# Substitutions in a minibinder against a Chromatiaceae globin domain

The target is a globin domain-containing protein from Chromatiaceae.

Target sequence: MHPETASRVRQTWDLILPQRKTVCCDFYQRLFARYPELRPLFKADIGQQAALFVTMINTVISALEHPQRVQPLVETLGVRHAEYGVQAADYAKFEEVLLETLSEALGDAFDADARAAWCEVFERLSATMQAGAGISGADANGTSVGH

Starting binder sequence: SPEPFGVLFYIFAQGAEVGVRFLKDVLRAVRKGGLFTKEQLENMLAFLKLIRDNLEEQLKIEPDGKDLIEIHKATKEVIEAIEKAIEKIDKENQ

The predicted pose of the binder on its target:
């Protein structure tokens, strides 16, 4: 993670400190309104899910510059993503709705730099799920022409 | 390899049932032994203690939060197992 990216994500998250649970509740309400097919993946009521999600965002933001702390945990689960109901399309829906929710909550403080910083956090997730599709490898896909 | 933070975001965004299942899988892997170096266990411990501390802060706000209580209990079990695994490695190196 680029240090400036981690700093900007922390800065914007700090700005909504008194509202963090409300913002996360708004995230889930918006997610289920737009993508009702996702609701069965989420068993608890929105308030309990939002409180847990706030906690996990707080934790991740504190550790953004130390991926080695998290990497062994994820490697244990890496071959078992499907067992947790995880699909690439679902990550993209989460990202879209979370960025919209942050934009509304932060207003002018969610400028282009802040959005890019949050996108970098989530694009690492999306890029991981999309890497198996070979979209970015123009030469590998045979669509590249000598420029 | 997968971006570790994104996976955790998605797992815990799904709520305590999925989060506890993840933590129980970690617990089994730690208790099995031989899967993690001491350095990896120390890194995992630091992160899980951060989870625990943030859960405890949120529990001050919502002491009756069922999901928070479930995750907190599972997190503490993994912490204890990692501490025992590190202690065992230290004794074997004496």
């Amino acid at each position: 993670m680029h240090p400036e990216t981690a700093s900007r994500v922390r800065q914007t998250w700090d700005l909504i400190l008194p509202q963090r649970k409300t913002v996360c509740c708004d995230f889930y309400q918006r997610l289920f309104a737009r993508y009702p097919e996702l609701r069965p993946l989420f068993k608890a009521d929105i308030g309990q899910q939002a409180a847990l999600f706030v906690t996990m965002i707080n934790t991740v933001i504190s550790a953004l510059e130390h991926p080695q702390r998290v990497q062994p945990l994820v490697e244990t689960l890496g071959v078992r993503h499907a067992e947790y109901g995880v699909q690439a399309a679902d990550y993209a829906k989460f990202e879209e709705v979370l960025l919209e929710t942050l934009s509304e909550a932060l207003g002018d403080a969610f400028d282009a730099d802040a959005r890019a910083a949050w996108c970098e956090v989530f694009e690492r997730l999306s890029a991981t799920m999309q890497a198996g599709a070979g979209i970015s490898g123009a030469d590998a896909n045979g669509t590249s022409v000598g420029h | 390899s997968p971006e570790p933070f994104g996976v955790l975001f998605y797992i815990f965004a799904q709520g305590a049932e999925v989060g506890v299942r993840f933590l129980k899988d970690v617990l089994r892997a730690v208790r099995k032994g031989g899967l993690f170096t001491k350095e990896q266990l120390e890194n995992m411990l630091a992160f899980l203690k951060l989870i625990r501390d943030n859960l405890e802060e949120q529990l001050k706000i919502e002491p009756d939060g069922k999901d928070l209580i479930e995750i907190h209990k599972a997190t503490k079990e993994v912490i204890e197992a990692i501490e025992k695994a590190i202690e065992k490695i230290d004794k074997e190196n004496q």

Every structure and outcome here is computed, so the verdicts reflect predictions and not measured affinities.

## 1. Position 62

The starting binder is our first reference, the design against which a mutant is judged. The substitution is E to D at position 62, a loop site where glutamate forms a salt bridge with target K21.

The prediction is essentially unchanged, and the reference stays. D62 keeps the salt bridge, which suggests that the shorter acid can still reach the lysine.

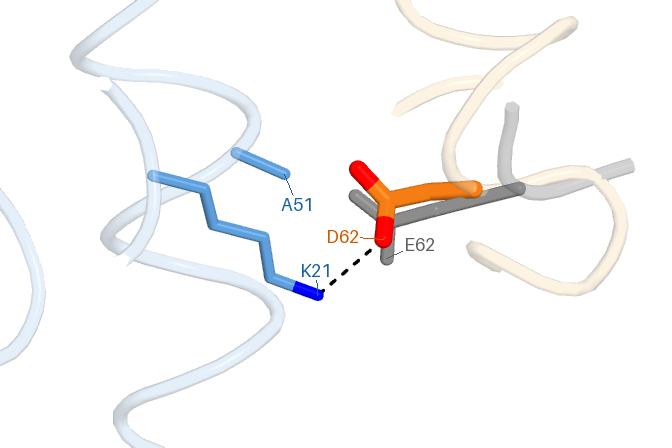
E to D at position 62, with the old side chain in gray, the new one in orange, and target K21 and A51 in blue. These views use one predicted model apiece and draw its polar contacts as dashes; the text counts only contacts that most of the models share.

## 2. Positions 48 and 54

Helix 3 receives L to I at position 48 and N to T at position 54. L48 has no consistent target contact, while N54 rests against target N58 and hydrogen bonds to T59.

The calculation disfavors the pair. T54 keeps both interactions and I48 only grazes target L73, so the contacts do not explain the loss. Both new residues are beta-branched, which may suit the helix less well.

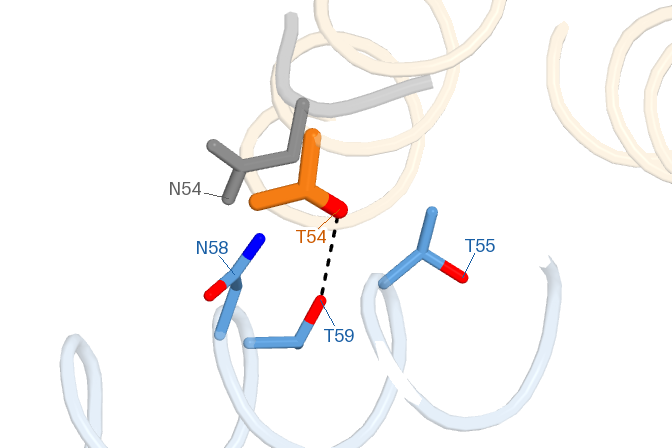
N to T at position 54, beside target T55, N58 and T59.

## 3. Positions 62 and 68

This mutant combines E to D at position 62 with L to I at position 68. E62 pairs with target K21, and L68, in helix 4, lies against target A51 and L52.

It scores below the reference. I68 keeps the same partners, but D62 loses steady contact with the target. Since D62 alone is neutral, the likely cause is the shape of isoleucine, by itself or together with the shorter acid.

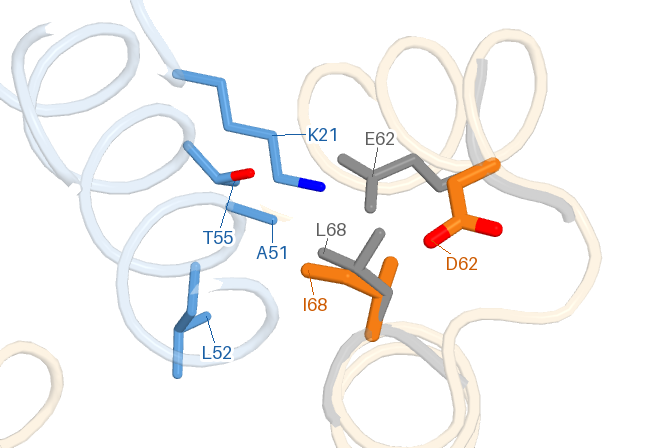
L to I at position 68 and E to D at position 62, with target K21, A51, L52 and T55.

## 4. Positions 11 and 50

The substitutions are I to V at position 11, in helix 1, and L to M at position 50, in helix 3. I11 has no regular partner on the target, whereas L50 meets target T59 and S62.

The result is a predicted loss. V11 also lacks a partner, and M50 adds target A63 to the existing contacts. Touching more residues is evidently no guarantee of improvement, and neither substitution can be singled out.

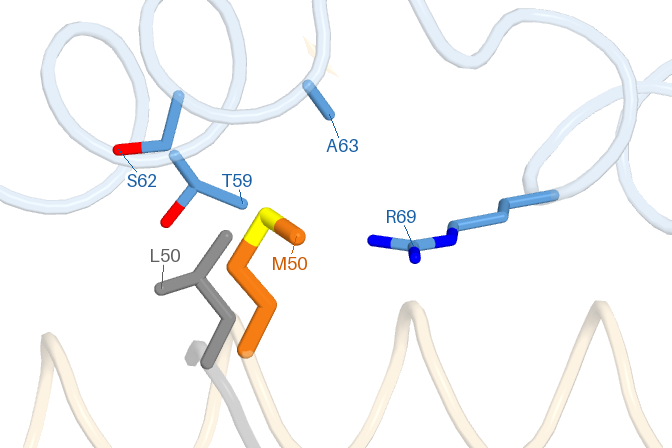
L to M at position 50, near target T59, S62, A63 and R69.

## 5. Position 10

Consider Y to M at position 10, in helix 1. The tyrosine sits among target V86, D90, Y91 and F94.

The mutant comes out about level and is not kept. M10 gives up target D90 but retains V86, Y91 and F94. A long, flexible nonpolar chain can apparently stand in for the ring.

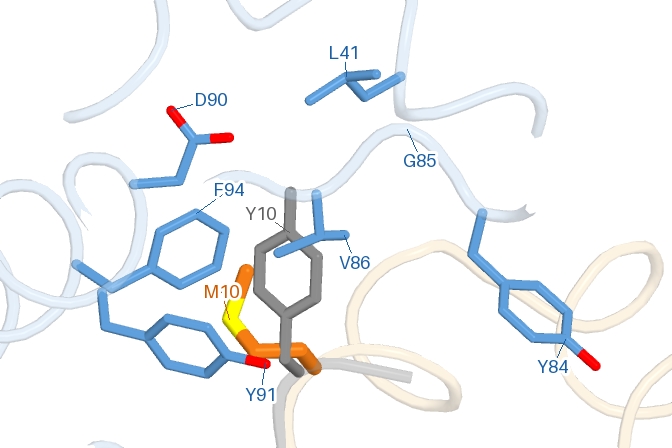
Y to M at position 10, with target L41, Y84, G85, V86, D90, Y91 and F94.

## 6. Position 21

In helix 2, the substitution is R to L at position 21. Arginine leans on target Y84 and hydrogen bonds to the backbone of E83.

The calculation has no clear preference, so the reference stands. L21 loses the hydrogen bond and only brushes target Y84, implying that these arginine contacts contribute little overall.

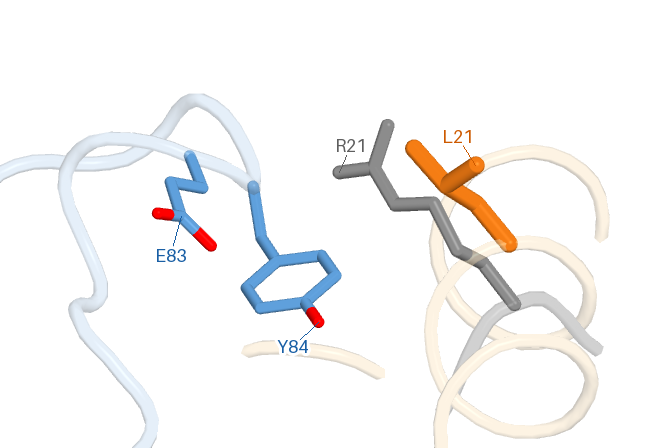
R to L at position 21, beside target E83 and Y84.

## 7. Positions 4 and 22

Here P to Q at position 4 accompanies F to L at position 22. P4 begins helix 1 against target V70, Q71 and V74, and F22, in helix 2, touches target Y84.

This is a poorer predicted binder. L22 contacts target L77 and Y84, but Q4 only skims target P67, V70 and V74. Binder E3 also loses its salt bridge to target R124 and its backbone hydrogen bond to T128. Proline may help position the binder's N-terminus, although its effect is not isolated.

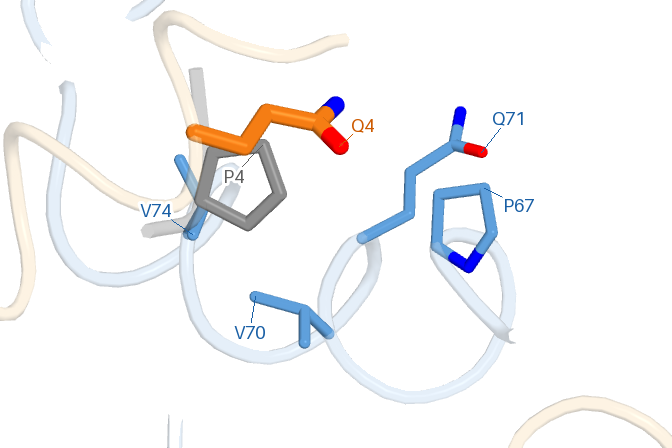
P to Q at position 4, with target P67, V70, Q71 and V74.

## 8. Position 15

The substitution G to W at position 15 falls in the loop between helices 1 and 2. Glycine makes only glancing contact with target Q49 and L52.

The mutant comes out behind in the prediction. W15 reaches target L41 and K43, while binder F5 loses target P67 and V70. The bulky ring may displace helix 1, or the turn may need glycine's backbone freedom.

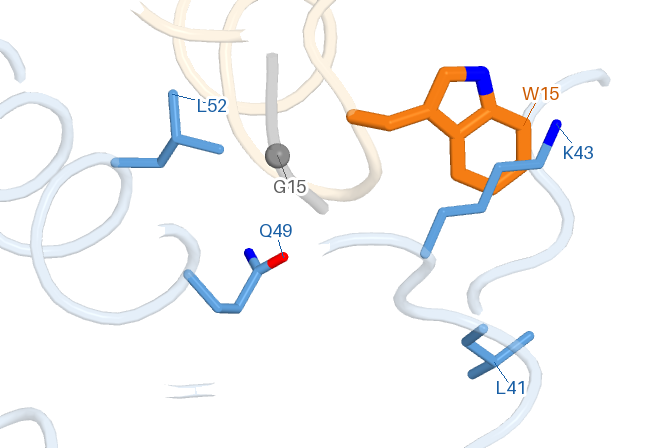
G to W at position 15, near target L41, K43, Q49 and L52.

## 9. Position 14

At the end of helix 1 comes Q to I at position 14. Glutamine contacts target F42 and hydrogen bonds to the backbone of Y84.

Predicted binding stays about the same, and Q14 is retained. I14 lies against target F42 and V86, so added nonpolar contact plausibly offsets the missing hydrogen bond.

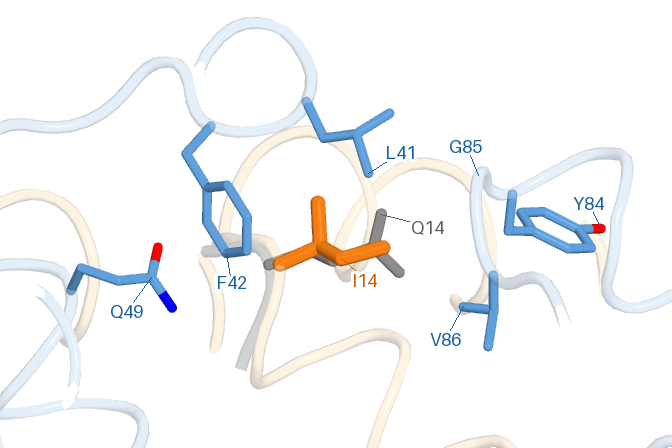
Q to I at position 14, with target L41, F42, Q49, Y84, G85 and V86.

## 10. Position 22

This mutant carries F to A at position 22, replacing the helix 2 ring that rests on target Y84.

It scores alongside the reference, which stays in place. A22 contacts target L77 and Y84 despite its size. The ring appears dispensable, making position 4 the stronger suspect in mutant 7.

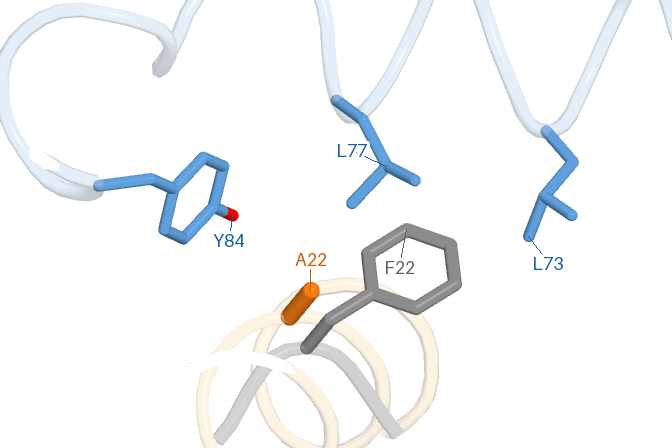
F to A at position 22, with target L73, L77 and Y84.

## 11. Positions 26 and 71

The substitutions are V to L at position 26, in helix 2, and I to V at position 71, in helix 4. V26 touches target L73, and I71 touches target L52.

The pair gives a predicted gain and becomes the reference. V71 keeps target L52, while L26 has no consistent target contact. Helix 1 loses some contacts but gains others, including binder F9 with target M56 and binder Y10 with target L125. The helices may settle differently against the target, but neither substitution earns the credit alone.

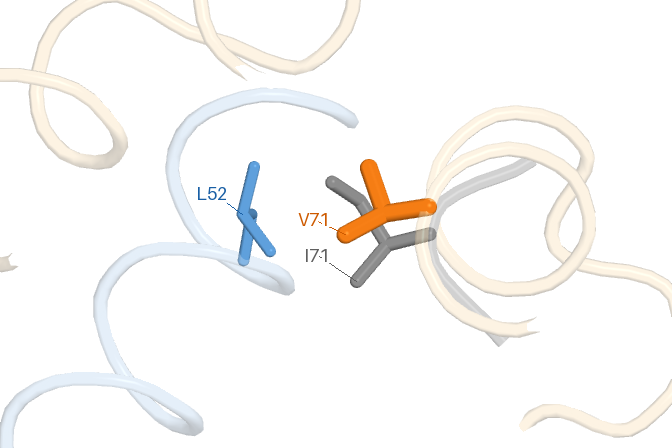
I to V at position 71, beside target L52.

## 12. Positions 21 and 71

The new reference receives R to L at position 21 and V to M at position 71. Here R21 contacts target Y84, and V71 contacts target L52.

The mutant is disfavored by the calculation. Both new residues keep those partners, but binder F9 loses target M56 and binder F12 loses target L52. Because L21 is neutral in the earlier background, crowding by the longer methionine is the likelier explanation.

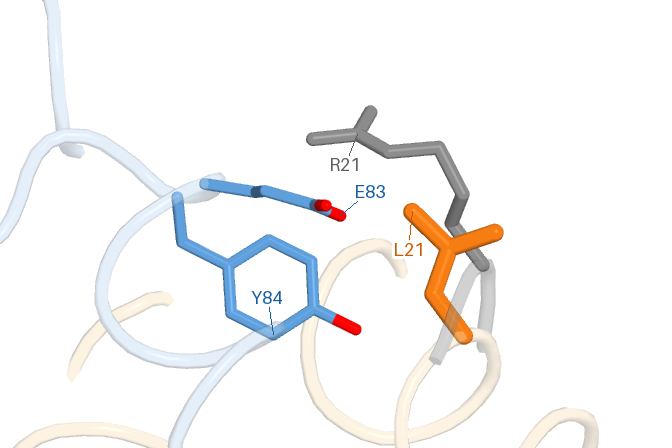
R to L at position 21, with target E83 and Y84.

## 13. Positions 22 and 67

Now take F to Q at position 22 with D to H at position 67. F22 lies against target Y84, and D67, in helix 4, against target Q48.

The predicted loss is large. Q22 contacts target V79 and Y84, and H67 touches target A44 and hydrogen bonds to Q48. Meanwhile, binder D25 loses its hydrogen bond to target Y84. Since alanine is tolerated at position 22, losing the ring is unlikely to be the whole cause. A polar amide in nonpolar surroundings, the change at position 67, or both may be costly.

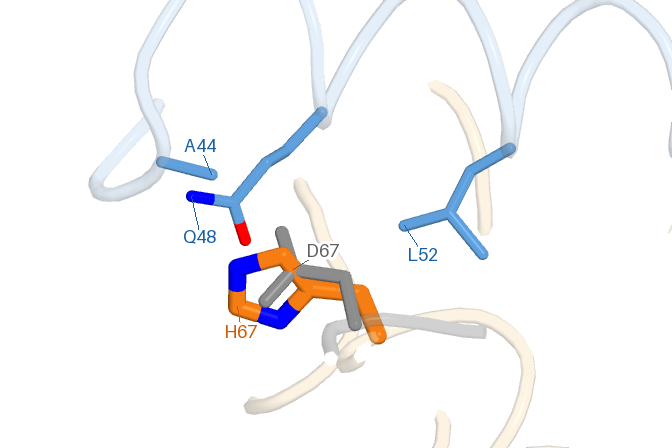
D to H at position 67, near target A44, Q48 and L52.

## 14. Positions 1 and 9

This mutant has S to D at position 1 and F to H at position 9. The terminal serine grazes target P72, while F9, in helix 1, sits among target F53, M56, I57, V60 and L125.

The prediction hardly moves, and neither substitution is kept. D1 has no steady partner, and H9 trades the entire nonpolar cluster for target Y91. The contacts do not explain this tolerance, though phenylalanine may be an imperfect fit to begin with.

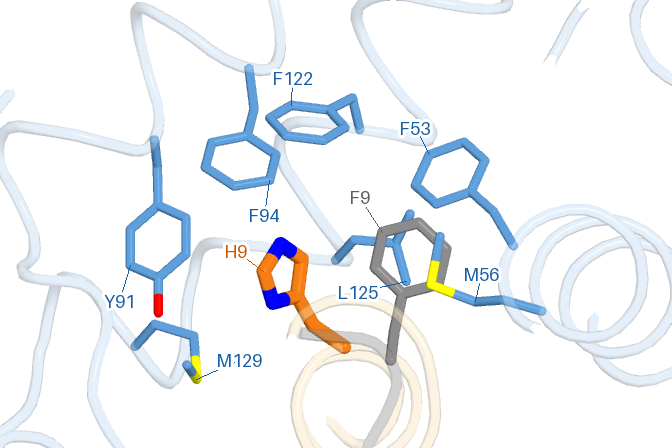
F to H at position 9, with target F53, M56, Y91, F94, F122, L125 and M129.

## 15. Positions 12 and 68

Here F to M at position 12 joins L to V at position 68. From helix 1, F12 contacts target L52 and M56, and from helix 4, L68 contacts target A51 and L52.

The combination scores below the reference. M12 keeps target M56 and makes a backbone hydrogen bond to Q49, and V68 keeps target A51. Neither now touches target L52, so poorer coverage of that leucine is a likely cost.

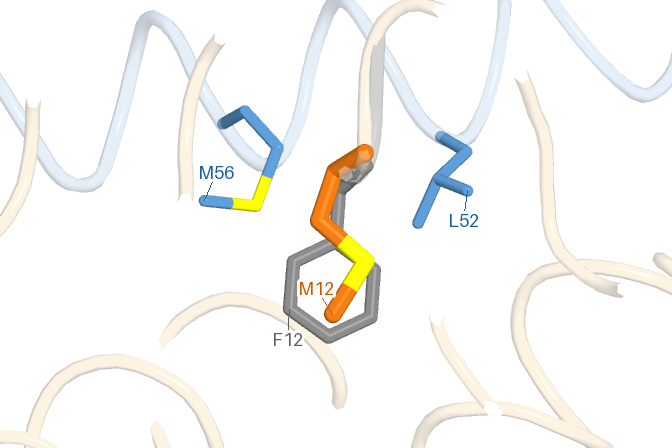
F to M at position 12, beside target L52 and M56.

## 16. Positions 12 and 66

The substitutions are F to V at position 12 and K to Q at position 66. F12 rests on target L52 and M56, while K66, in helix 4, just reaches target Q48.

A poorer predicted binder results. Both new residues keep the same partners, but binder Y10 loses target F94 and binder I51 loses target M56. Valine probably fills the space less well than the ring, though Q66 could contribute.

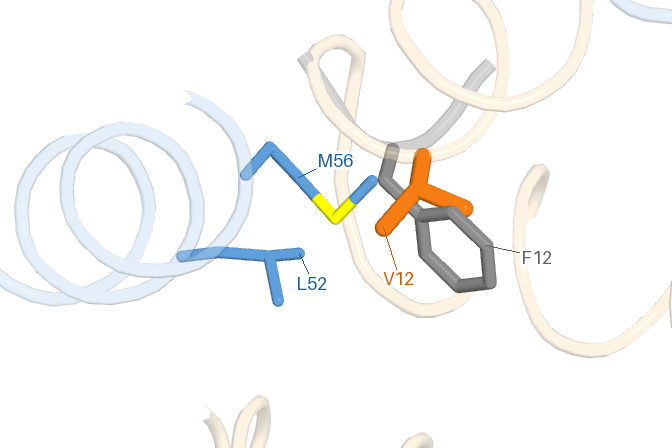
F to V at position 12, beside target L52 and M56.

## 17. Position 9

The single substitution is F to L at position 9. Phenylalanine contacts target F53, M56, I57, V60 and L125.

The mutant comes out ahead in the prediction and becomes the reference. L9 keeps target F53, M56, I57 and V60 and exchanges L125 for F122. The binder shifts on the target, with P4 regaining target V74 and F5 regaining target L64 and P67. Leucine may fit this nonpolar site better than either the phenylalanine or the histidine ring.

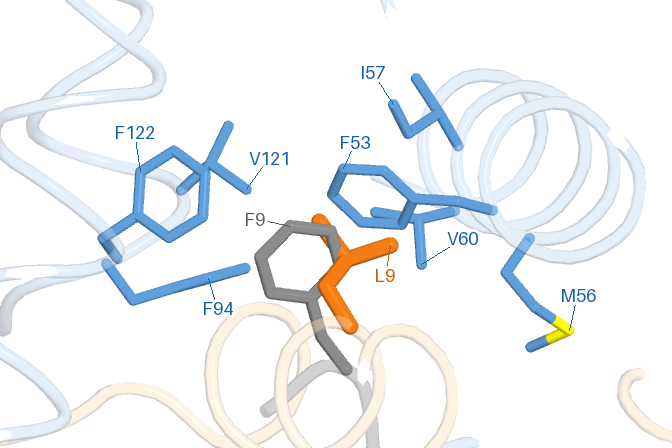
F to L at position 9, among target F53, M56, I57, V60, F94, V121 and F122.

## 18. Positions 10 and 16

This mutant pairs Y to V at position 10 with A to W at position 16. Y10 contacts target V86, Y91 and F94, and A16, in helix 2, lightly touches target L52.

The calculation disfavors it. V10 keeps target Y91 and F94 but loses V86, and W16 makes a backbone hydrogen bond to target Q49. Valine may lack the reach of tyrosine or methionine, or tryptophan may be too bulky, and the pair cannot distinguish these possibilities.

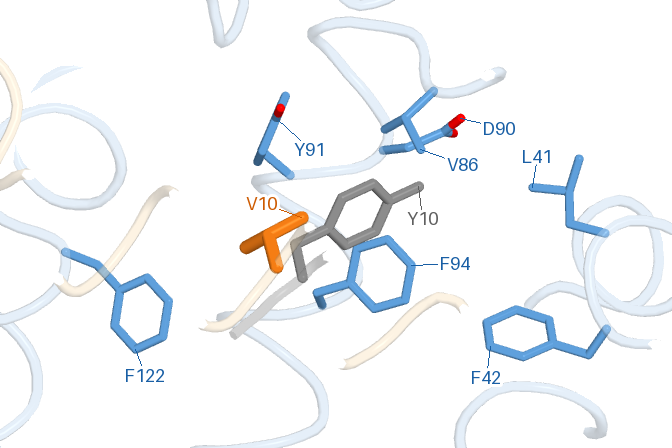
Y to V at position 10, with target L41, F42, V86, D90, Y91, F94 and F122.

## What the predictions favor

The best design is mutant 17, a far better predicted binder than the start, with a confidently modelled interface. It carries F to L at position 9, V to L at position 26 and I to V at position 71.

Final binder sequence: SPEPFGVLLYIFAQGAEVGVRFLKDLLRAVRKGGLFTKEQLENMLAFLKLIRDNLEEQLKIEPDGKDLIEVHKATKEVIEAIEKAIEKIDKENQ

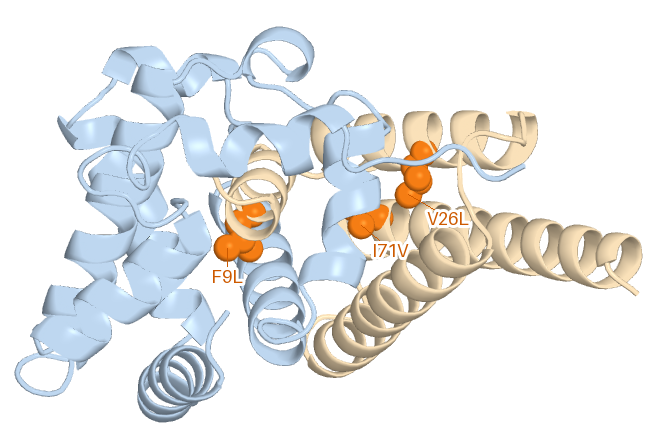
The final complex, with the target in pale blue, the binder in pale orange, and side chains that differ from the start as orange spheres.

The predictions favor a largely nonpolar face on helix 1. Leucine is the best residue tried at position 9, facing target F53, M56, I57, V60 and F122. Around it, binder P4 and F5 cover the patch near target V70, tyrosine or methionine at position 10 reaches target V86, Y91 and F94, and binder F12 covers target L52 and M56.

The other helices extend this surface. Binder F47 lies against target T59, A63, R69, V70 and L73, while binder L68 and V71 meet target L52. V71 is favored together with L26, which contacts target L73 and L77 in the final model. Binder E17 and E62 supply acids for target K43 and K21, and binder D25 hydrogen bonds to target Y84. Binder positions 14, 21 and 22 tolerate the nonpolar replacements tested singly.

The calculations argue against tryptophan at position 15 and, most strongly, Q22 combined with H67. With less certainty, because the evidence comes from paired substitutions, they also discourage replacing binder P4 or F12, placing valine at position 10 or a beta-branched residue at position 68, and lengthening position 71 to methionine.